# Tuning a minibinder against a bacterial DUF6194 protein

The target is a bacterial protein containing a DUF6194 domain, and the sequence here may be just one domain of it. Its site combines aromatic side chains, a loop rich in basic residues and a helix near the C-terminus.

Target sequence: MNEVSPIKIIDFCLKNLDHTVLINAWGEKVVFYNPNGSLKRGIYVLTVKEKDGANDKSSHLDREAIFRVNIGIKKNTFTNMFGAIPKRPSAGKVIDMNFDFTEINKIIPHPVYGWMAWVCVLNPSELLFEQFKLLILESYNLAVEKYNLKYESEFR

Starting 63-residue minibinder: MRRRRRVIKVIVKAVIIDGEKKVVVYEYVENEDGTVDVDVDVYNDAEEAAYALGDGDVVADLE

Backbone model:
Amino acid sequence: MNEVSPIKIIDFCLKNLDHTVLINAWGEKVVFYNPNGSLKRGIYVLTVKEKDGANDKSSHLDREAIFRVNIGIKKNTFTNMFGAIPKRPSAGKVIDMNFDFTEINKIIPHPVYGWMAWVCVLNPSELLFEQFKLLILESYNLAVEKYNLKYESEFR
Amino acid sequence: MRRRRRVIKVIVKAVIIDGEKKVVVYEYVENEDGTVDVDVDVYNDAEEAAYALGDGDVVADLE
């Protein structure tokens, strides 16, 4: 098998990243960081989108067997990979960057949320997924940091 | 030197602008000198707000 399934990607996160849970949100399967179970959802680590949404259709996810894995990364990591952070698109539009958002097995900016340093990959191969794991770990570490800054002080 | 600012309160409201539902996020930010600024952002929907803040619970009160 050259392609990694959505289930295997999610299982990787749940098994290897402490305090993560799987919850469906806004038409996606989402891995949230949610220690103690105190939050309804949690802080984003990774999402899997398997169908187009009203404002997120540029990847043509309604094609058979197509899915997109999405994560938020550090702004510096994003700019090292792709250059300047793009500006926010209008509703229903995509970022102003020259990428094919339907291309599989390539790490690209998120077509809608790239302005927030989100990146994605459609149908990653096992080889590309090994590279992508480093970015998943970065996303997880950002989620832990964000949780601690936002919610930890309420228990002190 | 980077300013040490922290978010101390977040208020999220659904509004209608020109016939379209939007989500407004008010972030109350405490500066190092103790003053509080309010950062206001307008998003197309709850999903965009959640992604922008990286927090699926930021819009929990809209549900």

All structures and binding effects here come from computation, with nothing measured. Every mutation is in the binder, and target residues are labelled as such. Each round is compared with the baseline, the best design up to that point.

## The first helix and the loop after it

Round 1 tries Glu47Gln/Tyr51Arg/Gly56Glu, a variant predicted to bind less tightly than the baseline. Tyr51 lies among target Tyr44, Tyr113 and Trp118 and hydrogen-bonds to target Glu28 and Thr47. Arg51 trades those bonds for a salt bridge to target Glu28, while Glu56 gains one to target Arg41. The new charge pairs apparently fail to compensate for what is displaced.

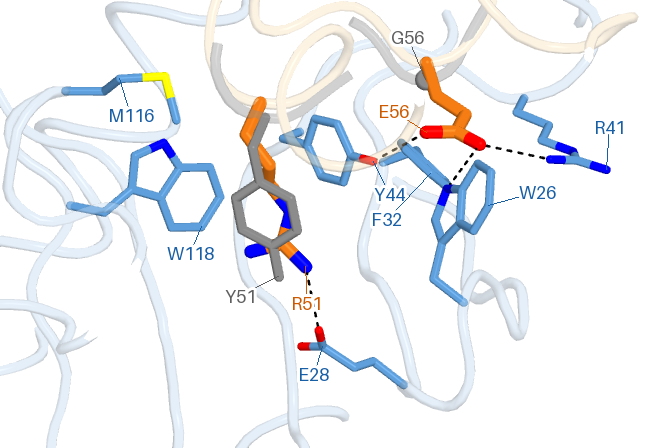
Tyr51Arg and Gly56Glu near target Trp26, Glu28, Arg41 and Tyr44, with old side chains gray, new ones orange and target residues blue. The close-ups each come from a single predicted structure, whose polar contacts are dashed; the text follows the consensus of the predictions, so the two can differ.

Round 2 brings Ala50Lys/Gly56Ser/Asp57Pro, and predicted affinity stands far below the baseline's. No reliable complex emerges. In the baseline, Ala50 fits against target Trp26 and Tyr44, and Asp57 hydrogen-bonds to the backbone of target Lys40, Arg41 and Gly42. Lysine may crowd the first spot, and proline cannot supply aspartate's side-chain bonds.

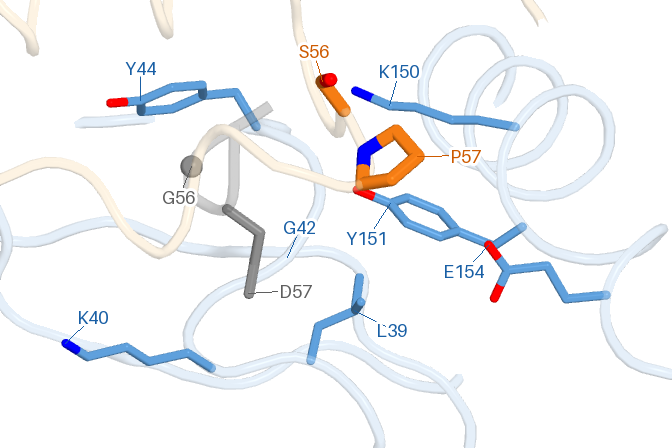
Asp57Pro and Gly56Ser, overlaid on the earlier pose, near target Leu39, Lys40, Gly42 and Tyr44.

In round 3, the predicted effect of Asn31Tyr/Val42Leu/Glu47Gln on binding is an improvement. Glu47 sits uncomfortably near target Glu28, whereas neutral Gln47 hydrogen-bonds to it and still rests on target Trp26. Relieved repulsion is the likeliest explanation, though it is not isolated. Tyr31 makes no lasting contact, and Leu42 keeps the backbone bond to target Arg88. All three carry forward.

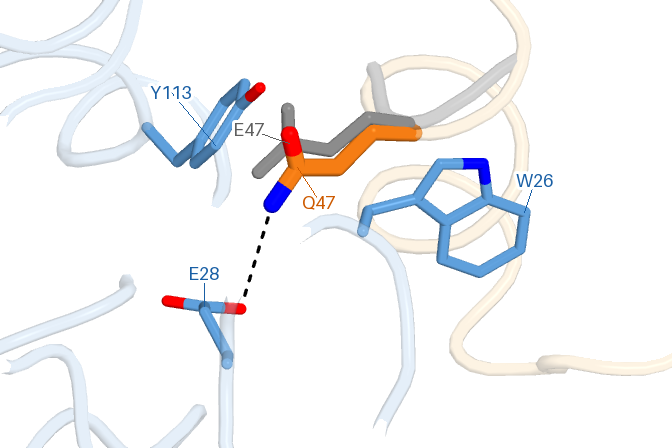
Glu47Gln beside target Trp26, Glu28 and Tyr113.

Round 4's Tyr51Phe/Leu53Gln/Val59Met seems, in the model, to diminish affinity. Phe51 keeps the aromatic packing but has no hydroxyl for target Glu28 and Thr47, which suggests that a ring alone is insufficient. Gln53 makes a backbone hydrogen bond to target Lys146, and Met59 covers target Trp26 as valine does.

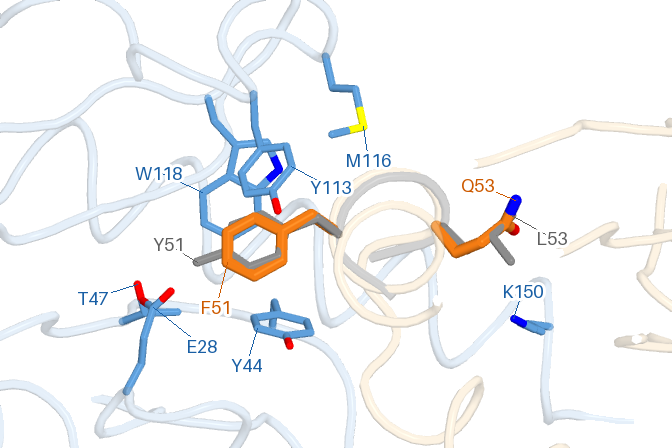
Tyr51Phe and Leu53Gln with target Glu28, Tyr44, Thr47, Trp118 and Lys150.

Round 5 assesses Arg6Gln/Asp45Tyr/Asp55Gln, whose computed binding is far weaker than the baseline's. The variant has no dependable pose. Arg6 and Asp45 only graze the target, but Asp55 forms a salt bridge with target Lys150 and a hydrogen bond with target Tyr151, making its replacement the main suspect.

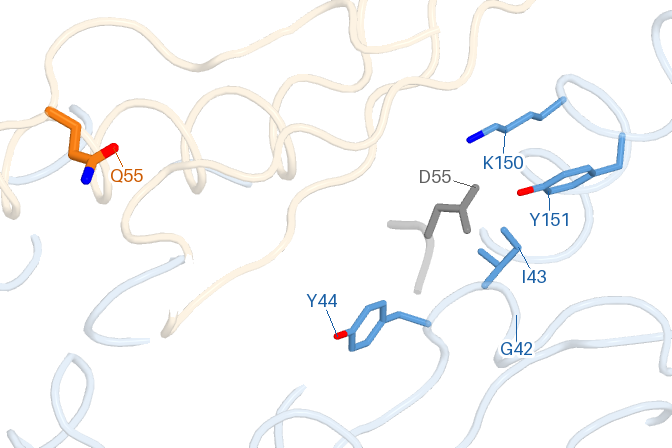
Asp55Gln, overlaid on the earlier pose, near target Ile43, Lys150 and Tyr151.

Round 6 tries Glu48Lys/Tyr51Phe/Asp55Glu/Glu63Val, which is expected to bind far less tightly. Again the model cannot place the binder with confidence. Glu48 normally pairs with target Arg88, and Glu63 with target Lys40 and Arg41. Reversing one charge and deleting the other plausibly hurts, but positions 51 and 55 change too, so blame cannot be assigned.

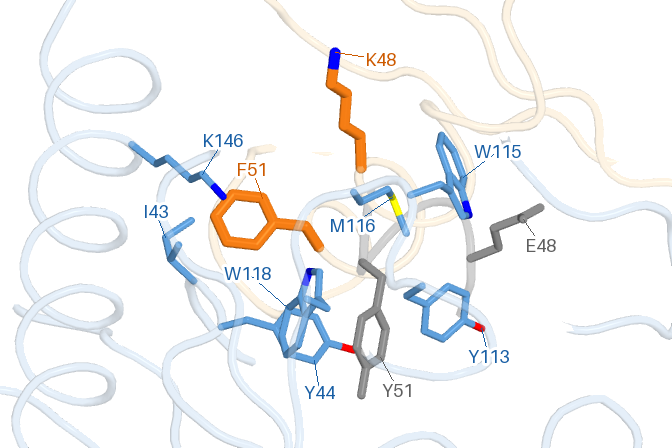
Tyr51Phe and Glu48Lys, overlaid on the earlier pose, among target Tyr44, Tyr113, Trp115 and Trp118.

## The strands and the rim

Round 7 introduces Ala14Val/Glu30Gln/Leu42Val/Asp45Asn, and predicted affinity stands above the baseline's. Val14 makes no steady contact, Gln30 brushes target Phe155, and Asn45 skims target Asn55 and Tyr113. The restored Val42 keeps its backbone bond to target Arg88. Elsewhere, Glu63 gains a hydrogen bond to the backbone of target Trp26. These modest shifts do not clearly explain the gain, and the whole set joins the baseline.

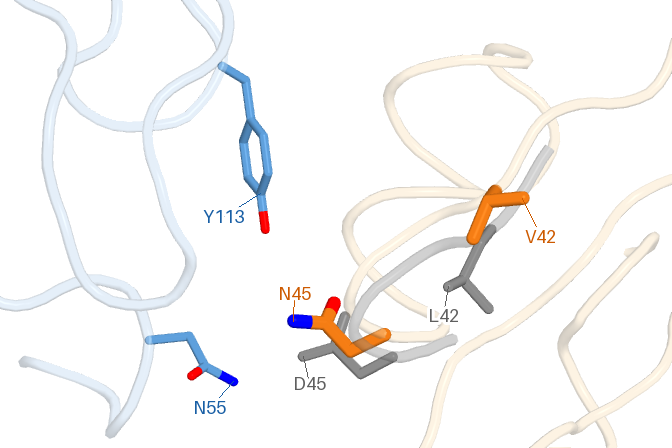
Leu42Val and Asp45Asn, with target Asn55 and Tyr113.

In round 8, the modelled effect of Val10Thr/Glu32Asp/Val38Leu is a reduction in binding. Glu32 rests against target Phe155, which the shorter Asp32 hardly reaches. Thr10 grazes target Lys150 as valine does, and Leu38 stays out of contact. Backbone bonds from Arg5 to target Arg156 and from Val7 to target Leu149 also vanish, suggesting that this edge loosens.

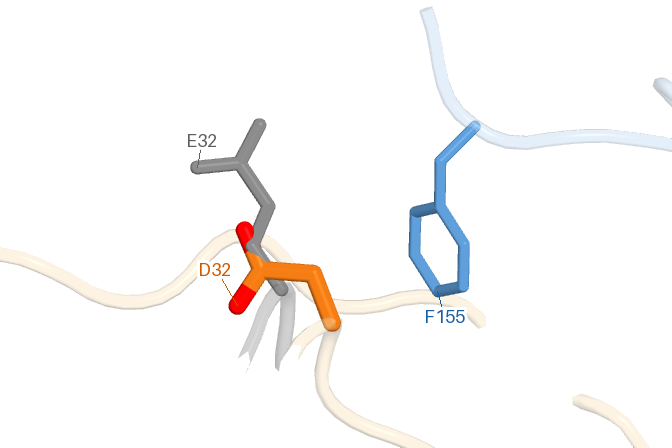
Glu32Asp next to target Phe155.

## The aromatic patch and the basic residues around it

Round 9's Gln47Glu/Tyr51Arg/Gly56Asp is predicted to diminish affinity sharply. Glu47 puts negative charge back beside target Glu28, and Arg51 loses tyrosine's contacts with target Tyr44 and Thr47. Arg51 and Asp56 form salt bridges with target Glu28 and Arg41 respectively, yet Ala50 and Val59 come off target Trp26. The added charges may come at the cost of a close fit.

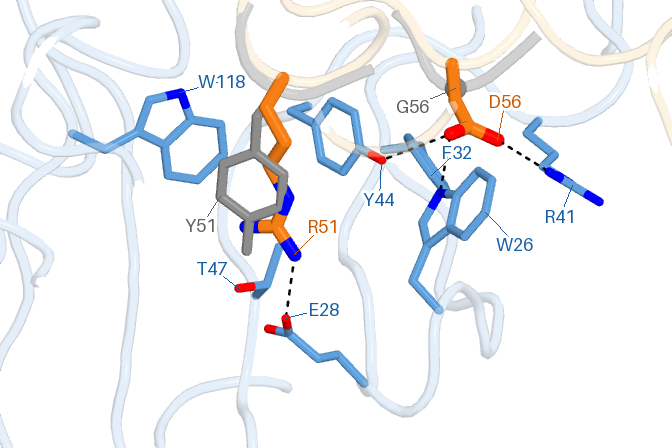
Tyr51Arg and Gly56Asp among target Trp26, Glu28, Arg41, Tyr44 and Trp118.

Round 10 assesses Asn45Ser/Asp55Arg/Ala60Glu, and its predicted binding is much weaker than the baseline's. Arg55 confronts target Lys150 with a like charge and gives up aspartate's contacts with target Ile43 and Tyr151, probably the main cost. Glu60 loses alanine's packing on target Arg41, while Ser45 remains peripheral.

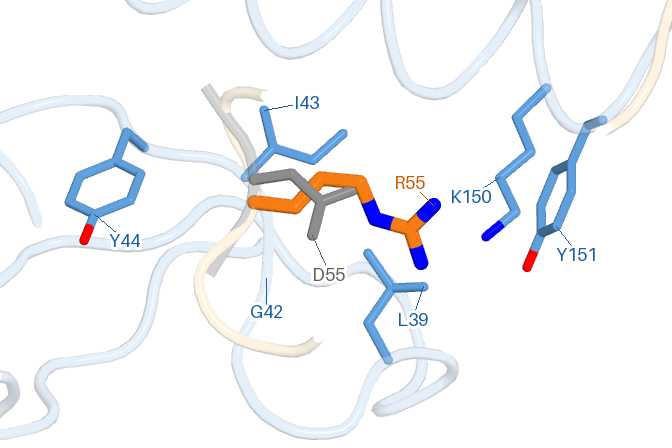
Asp55Arg near target Ile43, Lys150 and Tyr151.

Round 11 tries Tyr43Ile/Asn45Asp/Tyr51Lys, which is predicted to bind far less tightly. No trustworthy pose results. Binder positions 43 and 45 touch the target only lightly, so suspicion falls on Lys51. A flexible, charged chain is a poor substitute for a flat ring among the target's aromatics.

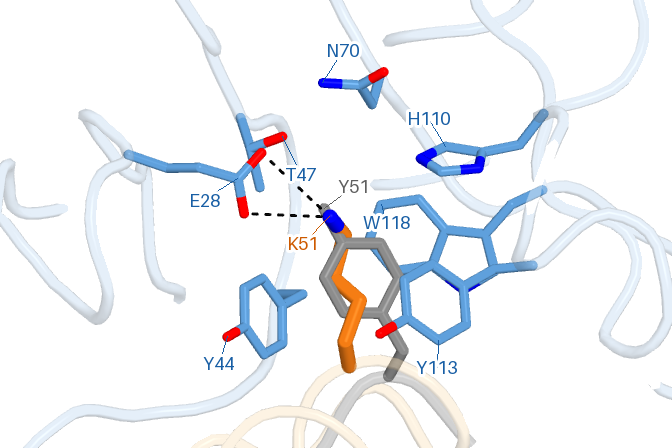
Tyr51Lys among target Glu28, Tyr44, Thr47, Tyr113 and Trp118.

Round 12 makes Val42Ile/Asp55Ile/Ala60Gln, and computed affinity stands far below the baseline's. Ile55 packs against target Leu39 and Tyr151 but offers neither the salt bridge to target Lys150 nor a side-chain hydrogen bond. Hydrophobic contact seems an inadequate replacement here. Ile42 preserves its backbone bond, and Gln60 adds a hydrogen bond to target Arg41.

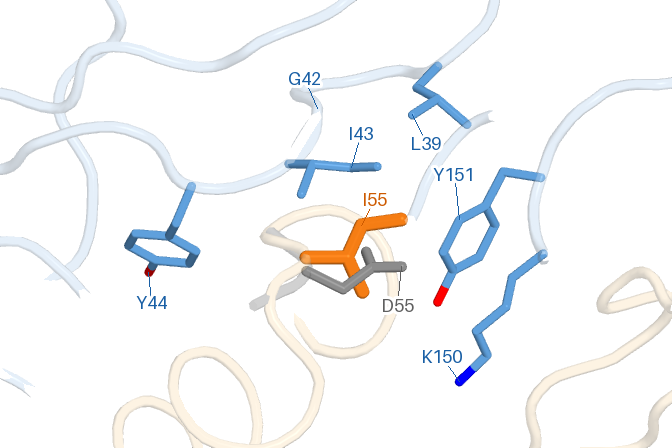
Asp55Ile beside target Leu39, Ile43, Lys150 and Tyr151.

In round 13, the predicted effect of Arg4Met/Gln47Arg/Asp55Glu is a reduction in binding. Glu55 keeps the charge yet loses target Lys150 and Tyr151, so side-chain length probably matters too. Arg47 pairs with target Glu28 and Asp56 but approaches positive target Lys49 and Arg68. Met4 drops arginine's hydrogen bond to the backbone of target Phe155.

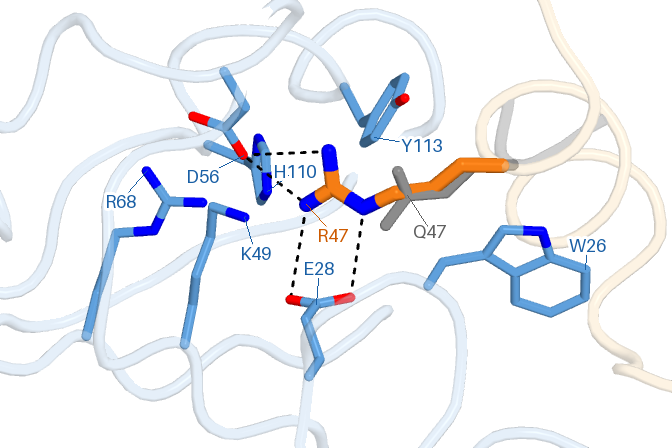
Gln47Arg among target Trp26, Glu28, Lys49, Asp56 and Arg68.

Round 14's Arg5Glu/Ala50Pro/Val59Tyr is expected to diminish affinity greatly. The model finds no convincing pose. Proline lacks a backbone NH and could distort the helix where Ala50 meets target Trp26 and Tyr44. Tyr59 also adds bulk at a position touching target Trp26, and Glu5 reverses the charge of a residue backbone-paired with target Arg156.

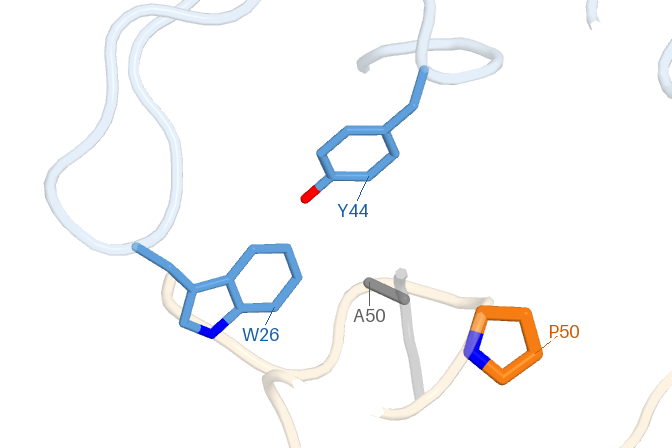
Ala50Pro, overlaid on the earlier pose, against target Trp26 and Tyr44.

## The binder's termini and strands

Round 15 assesses Gln30Ile/Asn45Thr/Glu63Lys, whose modelled binding is far weaker than the baseline's. Glu63 forms a salt bridge with target Arg41 and hydrogen-bonds to the backbone of target Trp26, and Lys63 does neither. Charge reversal beside this basic loop is a plausible cause, although Arg4 also loses its hold on target Phe155 and Arg156. Ile30 and Thr45 remain marginal contacts.

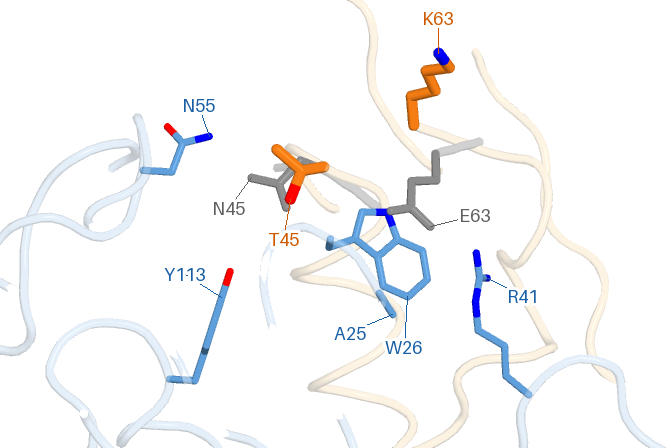
Glu63Lys and Asn45Thr with target Ala25, Trp26, Arg41 and Asn55.

Round 16 tries Val10Thr/Lys22Arg/Val24Lys, a variant predicted to bind more tightly than the baseline. Thr10 now packs against target Lys150, Glu63 regains a salt bridge with target Lys40, and Gly56 recovers its backbone bond to target Arg41. Arg22 and Lys24 make no steady contact, so any effect of theirs is presumably indirect. Val10Thr also appears in round 8's lower-ranked variant and cannot simply take the credit. All three are kept.

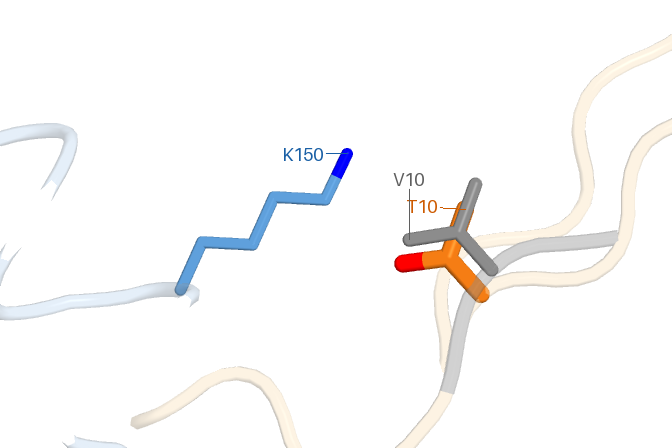
Val10Thr next to target Lys150.

## The helix and loop facing target Trp26 and Tyr44

Round 17 brings Lys9Glu/Tyr31Asn/Gln47Glu/Gly56Asp, and predicted affinity stands far below the baseline's. Glu47 again replaces a hydrogen bond to target Glu28 with likely repulsion. Asp56 bonds to target Trp26, Arg41 and Tyr44, but the binder's N-terminal contacts with target Phe155 and Arg156 weaken. Glu9 and Asn31 have no steady partners. As in rounds 1 and 9, extra contacts at position 56 bring no net gain.

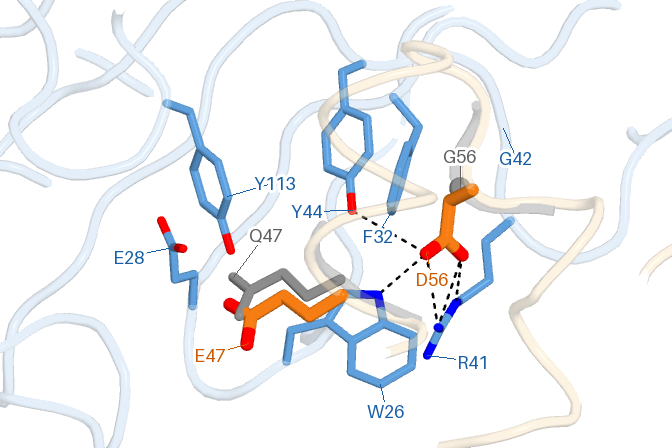
Gly56Asp and Gln47Glu near target Trp26, Glu28, Arg41 and Tyr44.

In round 18, the computed effect of Gln47Phe/Tyr51Asn/Gly54Ala is a large reduction in binding. No credible pose is found. Phe47 cannot hydrogen-bond to target Glu28, and Asn51 is probably too small to fill tyrosine's place. Ala54 adds a methyl group where glycine pairs backbone to backbone with target Tyr44. Any of these could contribute.

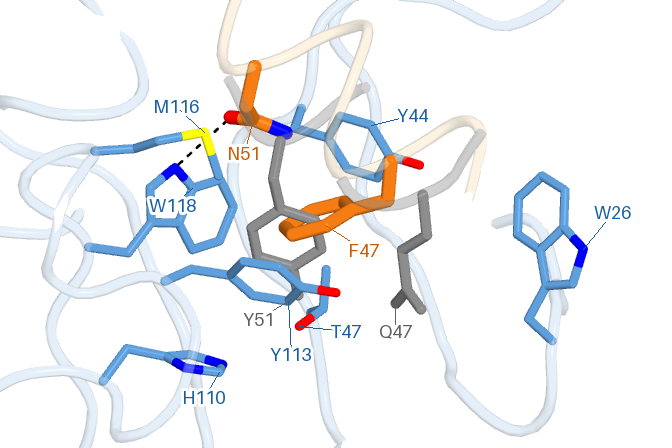
Tyr51Asn and Gln47Phe among target Trp26, Tyr44, Tyr113 and Trp118.

## What this target wants from a binder

The best design overall comes from round 16 and carries Val10Thr/Ala14Val/Lys22Arg/Val24Lys/Glu30Gln/Asn31Tyr/Asp45Asn/Glu47Gln relative to the start. It is predicted to bind far better than the starting design, with a confidently modelled interface.

Final sequence: MRRRRRVIKTIVKVVIIDGEKRVKVYEYVQYEDGTVDVDVDVYNNAQEAAYALGDGDVVADLE

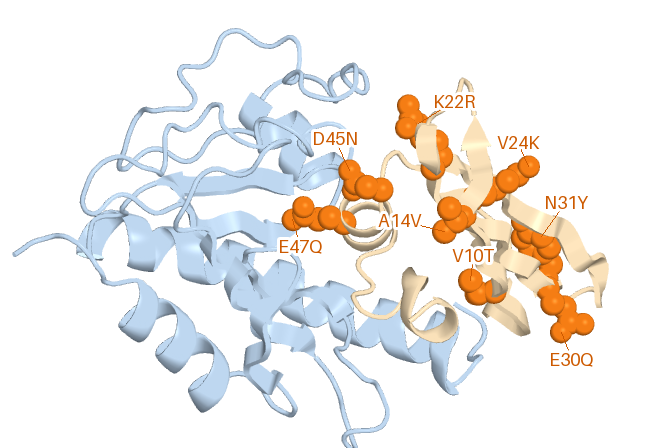
The whole final complex, with the target pale blue, the binder pale orange and side chains that differ from the start as orange spheres.

Mutations always come in groups here, so recurring patterns are the best guide. The predictions favor tyrosine at binder position 51, with its ring among the target's aromatics and its hydroxyl toward target Glu28 and Thr47. They also favor aspartate at 55, facing target Lys150 and Tyr151. Every variant replacing either residue is predicted to fare worse, even with phenylalanine at 51 or glutamate at 55.

The preferred designs have neutral, hydrogen-bonding Gln47 beside target Glu28, and acidic Glu48, Asp57 and Glu63 toward target Arg88, Lys40 and Arg41. They keep Ala50, Gly54 and Gly56 small where the chains come close. At the edge, Arg4, Arg5 and Val7 hold the target's C-terminal stretch through backbone bonds and packing.

The predictions argue against an acid at 47, positive charge at 48, 55 or 63, proline at 50 or 57, and exchanging a snug existing fit for extra salt bridges.